The target is an acylphosphatase from Actinomycetota, a member of a family of small enzymes that hydrolyse acyl phosphates; the sequence may be one domain of a longer protein.

Target sequence: MIRRRVLVRGRVQGVGFRYSCAIEARAHDVGGWVRNRPDGAVEALFEGAEADVGALVEWMRTGPPWAHVRSVEVTQEGEVTEEGEETDEREGECAVEFEIRG

The binder is a nanobody, and this was its starting sequence.

Starting binder sequence: EVQLVESGGGLVQAGDSLRLSCTASGRTSGIYATAWFRQAPGKEREFVSVIFLIFNITDYADSVRGRFSISADSAKNTVYLQMNSLKPEDTAVYYCAVSETDDYYRPFFPEYYDHWGQGTQVTVSS

The predicted pose of the binder on its target:
Amino acid sequence: MIRRRVLVRGRVQGVGFRYSCAIEARAHDVGGWVRNRPDGAVEALFEGAEADVGALVEWMRTGPPWAHVRSVEVTQEGEVTEEGEETDEREGECAVEFEIRG
Amino acid sequence: EVQLVESGGGLVQAGDSLRLSCTASGRTSGIYATAWFRQAPGKEREFVSVIFLIFNITDYADSVRGRFSISADSAKNTVYLQMNSLKPEDTAVYYCAVSETDDYYRPFFPEYYDHWGQGTQVTVSS
């Protein structure tokens, strides 16, 4: 099980990105959440099997048909923040379900 | 063809709760999403909430987020809108609408929806 934080920039809000992401996540049994950020980006947290999370991250590089993805930043929750952090708290925060936040 | 019947509207006091129902009949197997819209006098019809039935993915207008909850009972072909902590500003005719399009993109826009109910009045007095 891995956790990934993903930040997608471009013309990615108002094009159905969050809904398509949630459907893809549920189809791959990936938990976490997705939201629109005030700065125009789409931000997500994915938790699941490495292959499933990887497939979902690759999907985000394209997104739905009306999206124009300019960049995708992927942060391994453990690599950036886990160099000195406890892991069980983040694992407990990522639900089995996938939700749309704001 | 799909027919939609809303029920559960009425007159309530501010702070009360009300549950709306939208029951679909006819050829319901093609319904992909069900939404609630509302229209107050003199205003445009505005999005309230949507549920995408494939995985019960839900979303809400910011003005109702945290107060309203949408859910589905597929056995009854019925979608519910639970409205808590009602305010006078929630006064409107509430419409349920369904989309048969599996194109996931424009739930906020009335054009996304193929069939509409007749509406049910919700009035919240202060």
């Amino acid at each position: 099980m891995i956790r990934r934080r993903v930040l997608v920039r471009g013309r990615v809000q108002g094009v159905g990105f969050r809904y398509s992401c949630a459907i893809e996540a549920r189809a791959h049994d990936v938990g976490g959440w997705v939201r629109n950020r005030p700065d125009g980006a789409v931000e997500a947290l994915f938790e699941g099997a490495e292959a499933d999370v990887g497939a979902l991250v690759e999907w985000m590089r394209t997104g739905p048909p009306w999206a124009h993805v300019r960049s995708v930043e992927v942060t391994q929750e453990g690599e950036v923040t886990e160099e000195g952090e406890e892991t069980d708290e983040r694992e407990g925060e990522c639900a089995v379900e996938f939700e749309i936040r704001g | 063809e799909v027919q939609l019947v809303e029920s559960g509207g009425g007159l309530v006091q501010a702070g009360d709760s009300l549950r709306l129902s939208c029951t679909a009949s006819g050829r319901t197997s093609g319904i992909y999403a069900t939404a609630w819209f509302r229209q107050a006098p003199g205003k445009e019809r505005e999005f309230v909430s949507v549920i995408f039935l494939i995985f019960n993915i839900t979303d809400y207008a910011d003005s109702v987020r945290g107060r309203f909850s949408i859910s589905a009972d597929s056995a009854k072909n019925t979608v519910y809108l639970q409205m808590n902590s009602l305010k006078p500003e929630d006064t409107a005719v509430y419409y349920c609408a369904v989309s048969e399009t599996d194109d996931y993109y424009r739930p906020f826009f009335p054009e996304y929806y193929d069939h509409w109910g007749q509406g049910t009045q919700v009035t919240v007095s202060s």

Residues are numbered sequentially along each chain as shown, not by an antibody scheme. Structures and effects on binding alike were computed; none was measured in an experiment.

The site on the target combined a helical face (R18, Y19, S20, A22, I23, R26, A27) with loops: G14 to G16, P64 to W66, and I100 to G102. It was largely greasy and aromatic, with positive charge at R18 and R26. In the starting model, the binder's CDR2 lay along the helices. F52 contacted Y19, I54 contacted I23, F55 covered I23, R26 and A27, and I57 sat among A22, R26 and I100. D59 formed a salt bridge with R18 and a hydrogen bond to Y19. From CDR3, D103 and Y105 reached W66, Y105 also met P64 and P65, Y104 lay on S20 and I23, and P107 touched Y19. Each mutant below was compared with the template, the best design up to that point.

Mutant 1: positions 32 and 106

Two substitutions were made together: Y to F at position 32 in CDR1, and R to L at position 106 in CDR3. In the template, Y32 only grazed the target's I23, and R106 made equally slight contact with G14. The pair was predicted to impair binding, so the template was kept. No reliable placement was obtained for either new side chain. The first change removed a hydroxyl and the second a positive charge, but such light contacts do not explain the loss, nor show which change caused it.

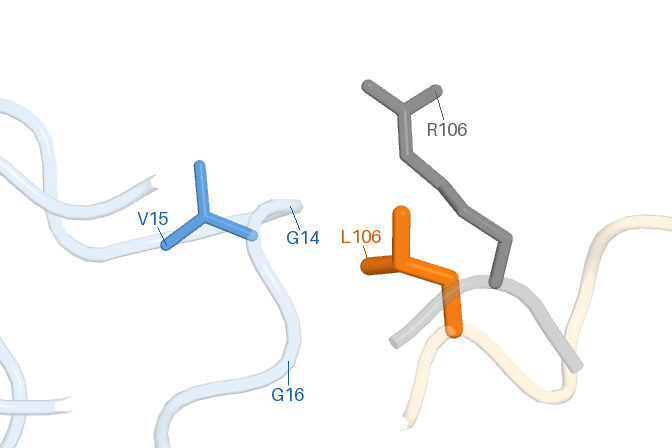
Close-up of R to L at position 106, with the old side chain in gray, the new one in orange and target residues G14, V15 and G16 in blue. In every panel, a dashed line is a polar contact in that particular model; the text follows the consensus of the predictions, so the two can differ.

Mutant 2: position 54

The substitution was I to K at position 54 in CDR2, where the isoleucine rested against the target's I23. Predicted binding was about unchanged, and the template stayed as it was. K54 had no lasting contact with the target. Lysine's charge is a poor match for I23, yet losing that greasy contact appeared to cost little, perhaps because the long, polar side chain could remain in water.

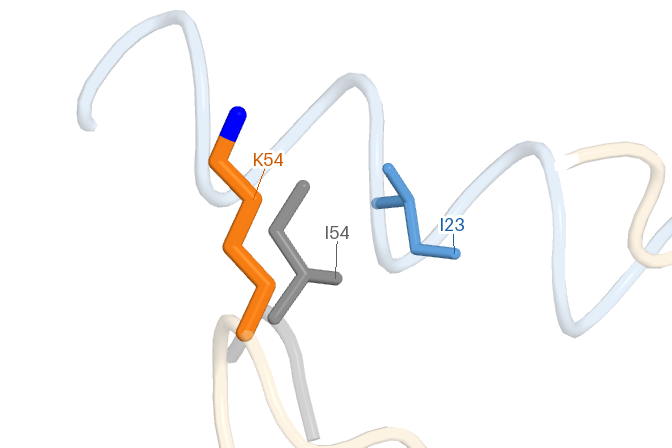
Close-up of I to K at position 54, with target residue I23.

Mutant 3: positions 57 and 59

In CDR2, I became F at position 57 and D became Q at position 59. I57 had been nestled against A22, R26 and I100 of the target, while D59 paired with R18 and both hydrogen-bonded to and lay against Y19. This double mutant was a poorer predicted binder and was not carried forward. Its interface could not be placed with confidence. Glutamine is neutral and cannot replace aspartate's charge opposite R18, which probably contributed, but the bulkier F57 was not tested separately here.

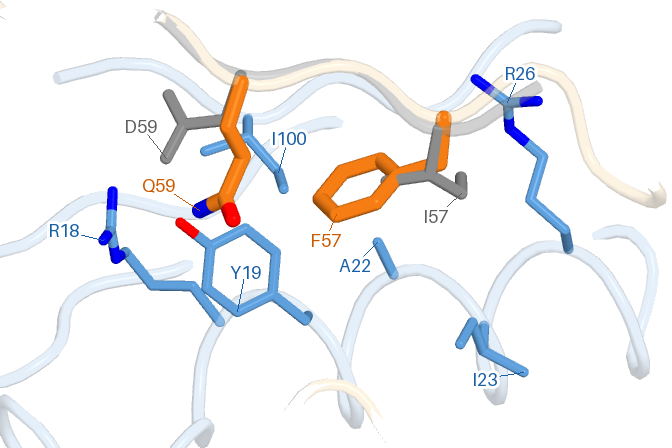
Close-up of I to F at position 57 and D to Q at position 59, laid onto the earlier design's pose, with target residues R18, Y19, A22, I23, R26 and I100.

Mutant 4: position 103

Here D was replaced by K at position 103 in CDR3, reversing the charge of a side chain that lay against the target's W66. The substitution was predicted to diminish binding, and D103 was retained. The lysine had no dependable pose. Since D103 had no salt bridge to lose, its contacts do not account for the result.

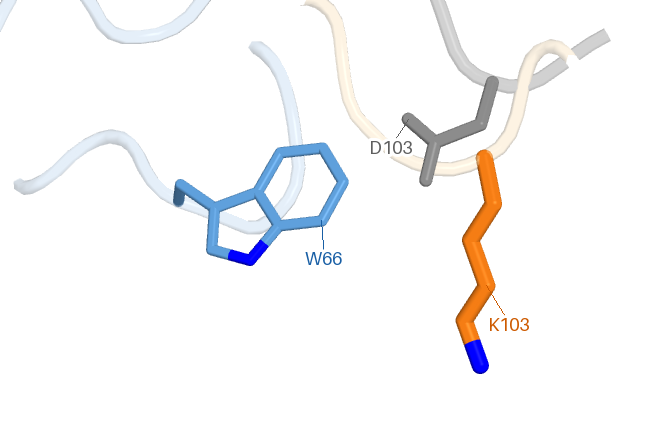
Close-up of D to K at position 103, laid onto the earlier design's pose, with target residue W66.

Mutant 5: positions 106 and 111

R to L at position 106 was combined with E to S at position 111, both in CDR3. R106 brushed G14 of the target; E111 had no steady contact. The combination was predicted to bind about as well as the template, which therefore stood. L106 now lay against V15, a sensible meeting of two greasy side chains, while S111 remained out of contact. The new contact may have been offset by the loss of arginine's charge, though the two substitutions were not separated.

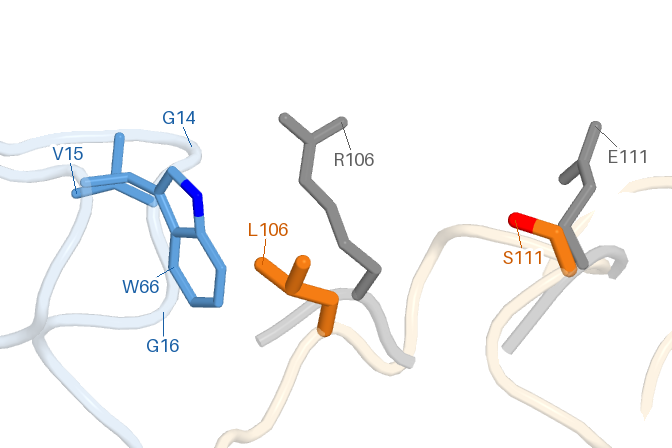
Close-up of R to L at position 106 and E to S at position 111, with target residues G14, V15, G16 and W66.

Mutant 6: positions 105 and 108

In CDR3, Y was changed to P at position 105 and F to E at position 108. Y105 had covered the target's P64, P65 and W66, whereas F108 made only slight contact with R18 and Y19. The pair was predicted to boost binding greatly, and both substitutions entered the template. E108 formed a salt bridge with R18 and a hydrogen bond to Y19, and also lay against Y19. P105 moved onto I23, I57 gained I23 as well, and the neighboring Y104 took up contacts with P64 and P65. A negative charge facing R18 is a likely part of the gain, but the share due to each substitution is unknown.

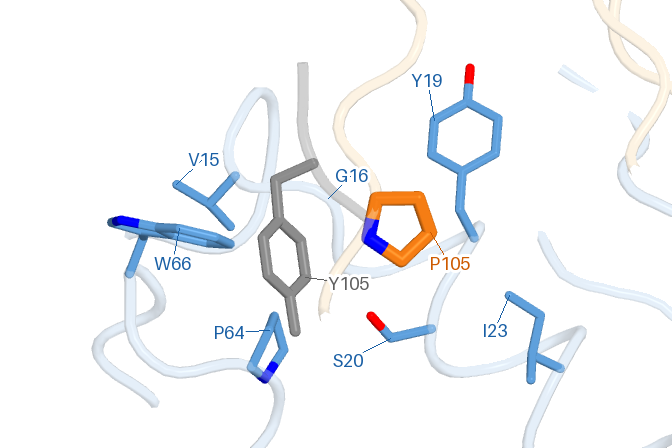
Close-up of Y to P at position 105, with target residues V15, G16, Y19, S20, I23, P64 and W66.

Mutant 7: position 54

I to K at position 54 was tried again, now in the changed template, where I54 no longer had a steady contact with the target. This time it was predicted to improve binding, and K54 was carried forward. The lysine itself touched nothing consistently. Elsewhere, R106 gained a contact with V15 and F55 lost one with I23. These shifts do not clearly explain the improvement; one possibility is that a charged side chain suits a position facing water better than an idle greasy one.

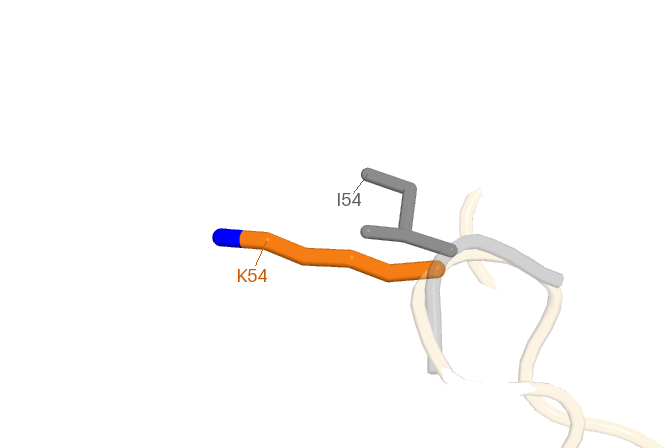
Close-up of I to K at position 54, where no target residue is close enough to be drawn.

Mutant 8: positions 55 and 57

Two CDR2 substitutions followed: F to P at position 55 and I to R at position 57. F55 lay over the target's R26 and A27, and its backbone hydrogen-bonded to R26. I57 filled a space among A22, I23, R26 and I100. The double mutant was predicted to impair binding severely, leaving the template unchanged. No trustworthy pose emerged. Arginine would bring positive charge to a greasy patch beside the target's own R26, a plausible source of trouble, but the loss cannot be divided between the two positions.

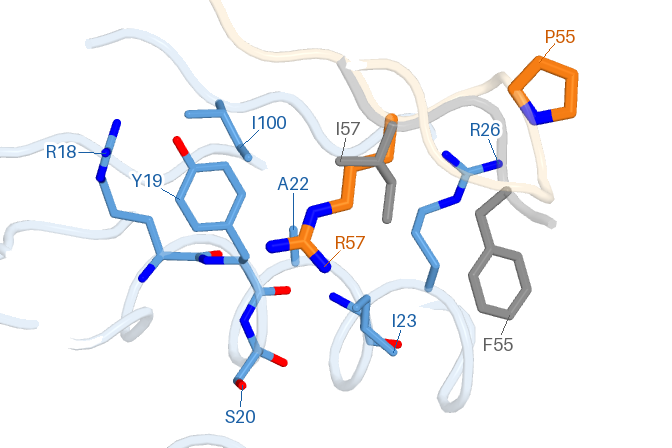
Close-up of F to P at position 55 and I to R at position 57, laid onto the earlier design's pose, with target residues R18, Y19, S20, A22, I23, R26 and I100.

Mutant 9: position 107

P was replaced by I at position 107 in CDR3, where the proline rested on the target's Y19. This single substitution made a far poorer predicted binder, and P107 was kept. The isoleucine could not be placed reliably. Both residues are greasy, so lost greasiness is an unlikely cause; the proline's compact, rigid shape may matter more.

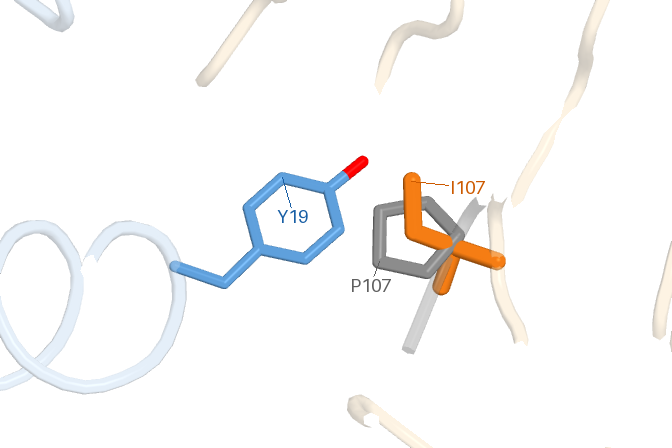
Close-up of P to I at position 107, with target residue Y19.

Mutant 10: position 104

The substitution was Y to L at position 104 in CDR3. In the current template, Y104 lay against P64, P65 and W66 of the target. Binding was predicted to diminish greatly, so the tyrosine remained. L104 had no convincing placement. Leucine is greasy but has no aromatic ring, and probably covers the two prolines and the tryptophan less well.

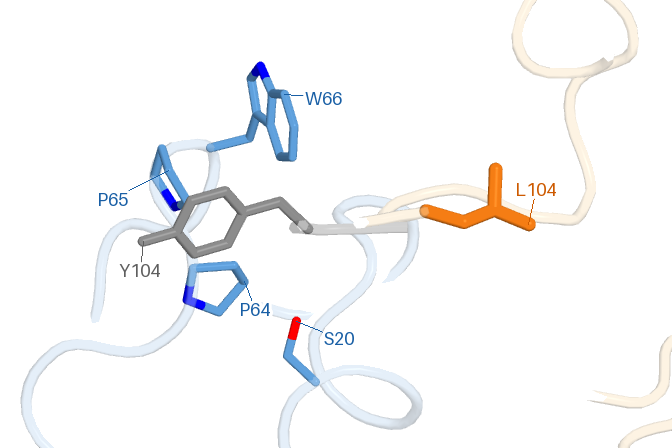
Close-up of Y to L at position 104, laid onto the earlier design's pose, with target residues S20, P64, P65 and W66.

Mutant 11: position 52

F became L at position 52 in CDR2, a residue in contact with the target's Y19. Predicted binding hardly moved, and the template was retained. L52 turned to I23 instead, while V50 took up contact with Y19 and F55 with I23. Against that, Y32 lost I23, F55 lost A27, and E108 lost its hydrogen bond to Y19. These gains and losses may have roughly cancelled.

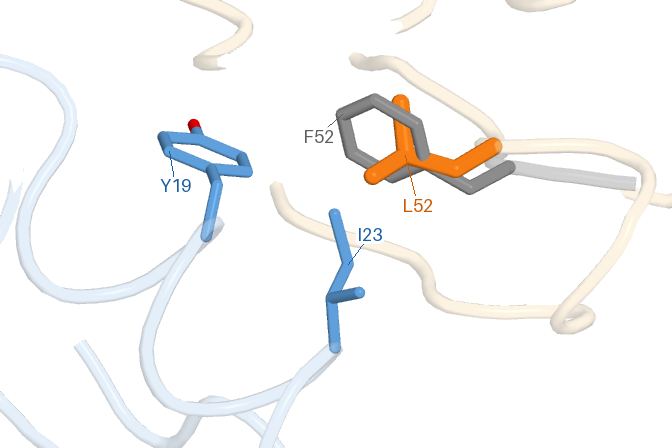
Close-up of F to L at position 52, with target residues Y19 and I23.

Mutant 12: positions 55 and 108

F to L at position 55 was joined by E to F at position 108, which restored the starting residue there. F55 covered R26 and A27 and held R26 through its backbone; E108 had a salt bridge with R18 and a hydrogen bond to Y19. The pair was predicted to impair binding severely and was set aside. Neither new side chain had a dependable pose. Phenylalanine cannot replace the charge facing R18, a likely contributor, although the smaller L55 may also have been costly.

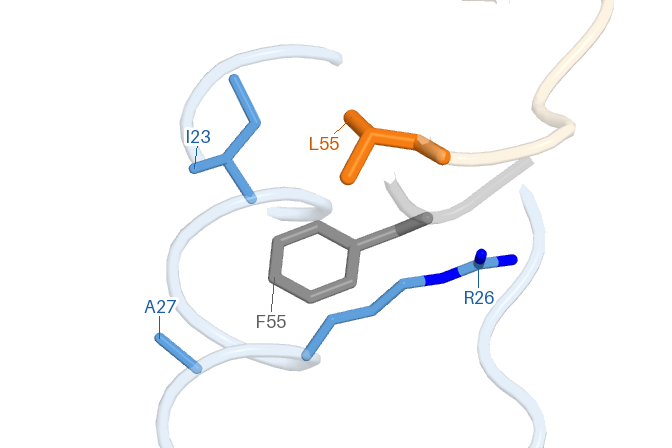
Close-up of F to L at position 55, with target residues I23, R26 and A27.

Mutant 13: positions 57 and 105

I to F at position 57 returned, this time with P to Q at position 105. I57 was surrounded by A22, I23, R26 and I100 of the target, and P105 lay on I23. Together the substitutions gave a far poorer predicted binder, so neither was adopted. The modelled interface was again unreliable. Polar Q105 is a weaker match for greasy I23, but F57 may be equally responsible.

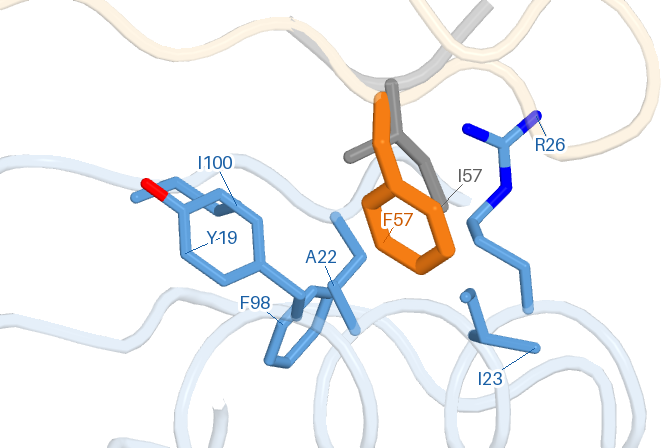
Close-up of I to F at position 57, laid onto the earlier design's pose, with target residues Y19, A22, I23, R26, F98 and I100.

Mutant 14: position 104

Y was changed to E at position 104, against the same P64, P65 and W66 surface. This was predicted to diminish binding greatly, and Y104 stayed. No reliable pose was found for the glutamate. It offers neither an aromatic ring nor greasiness, and its negative charge has no evident partner among those three residues.

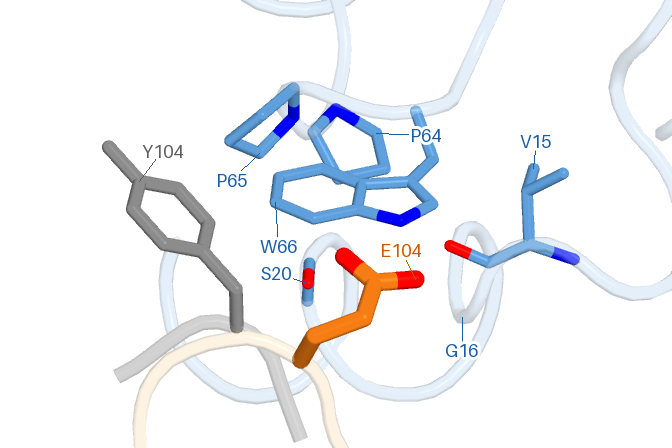
Close-up of Y to E at position 104, with target residues V15, G16, S20, P64, P65 and W66.

Mutant 15: position 59

Here D alone was replaced by L at position 59 in CDR2. D59 made a salt bridge with R18, hydrogen-bonded to Y19, and lay against Y19 and I100. The mutant was a far poorer predicted binder, and the aspartate was kept. L59 could not be placed with confidence. Leucine can neither pair with R18's charge nor form the side-chain hydrogen bond, which probably explains much of the loss.

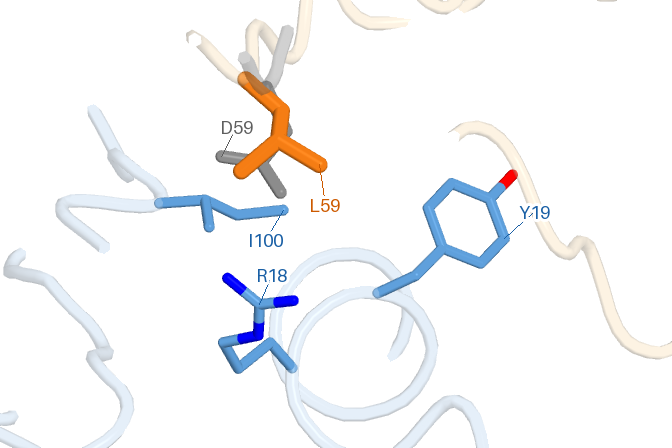
Close-up of D to L at position 59, with target residues R18, Y19 and I100.

Mutant 16: positions 50 and 104

V to I at position 50 in CDR2 was combined with Y to H at position 104. V50 had only a marginal contact with the target's Y19, while Y104 covered P64, P65 and W66. Binding was predicted to be severely impaired, and the template again stood. The mutant had no trustworthy pose. Histidine is aromatic but smaller and more polar than tyrosine, so it may cover this surface poorly; the effect of I50 was not isolated.

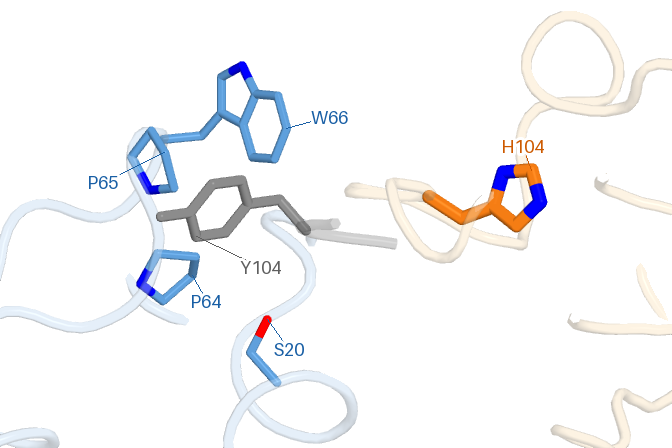
Close-up of Y to H at position 104, laid onto the earlier design's pose, with target residues S20, P64, P65 and W66.

What this target wants from a binder

The best design overall was the template carrying Y to P at position 105, F to E at position 108 and I to K at position 54. It was predicted to bind far better than the starting nanobody, with moderate confidence in its modelled interface.

Final binder sequence: EVQLVESGGGLVQAGDSLRLSCTASGRTSGIYATAWFRQAPGKEREFVSVIFLKFNITDYADSVRGRFSISADSAKNTVYLQMNSLKPEDTAVYYCAVSETDDYPRPEFPEYYDHWGQGTQVTVSS

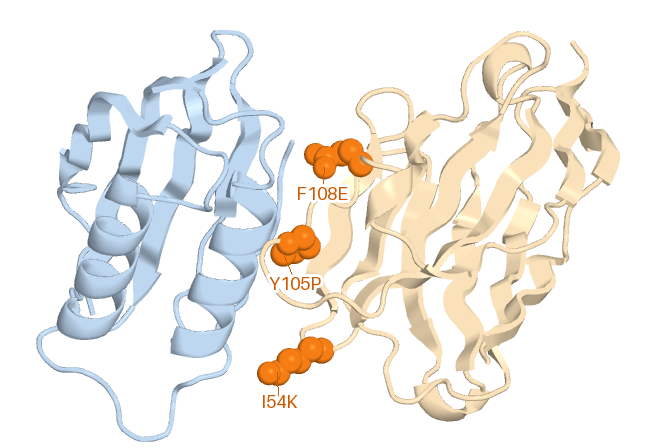
The whole final complex, with the target in pale blue, the binder in pale orange and the side chains that differ from the start as orange spheres.

The predictions favor negative charge facing the target's R18. D59 supplies it, and both substitutions tried there went with poorer predicted binding, one of them on its own. E108 appears to supply more, though it was always changed alongside another residue. The binder's own R65 sits near R18 with like charge, a possible weakness that was never tested.

The surface formed by P64, P65 and W66 favors a large aromatic side chain. Y104 did not tolerate leucine or glutamate, and histidine also failed in combination with another change. P107 against Y19 seems similarly demanding, since even greasy isoleucine was predicted to be much worse.

Around A22, I23, R26 and I100, the predictions favor keeping I57, and F55 beside it over R26 and A27. Phenylalanine or arginine at 57, and proline or leucine at 55, appeared only in losing pairs, so the cost of each remains uncertain. P105 on I23 is likewise favored, but not proven alone.

Other positions look more forgiving. F52 could become leucine with little predicted change, and position 54 accepted lysine, with a benefit only once its isoleucine had no steady contact. Leucine at 106 was neutral in one pair and part of a loss in another. Reversing the charge of D103 is best avoided, though its contacts do not show why.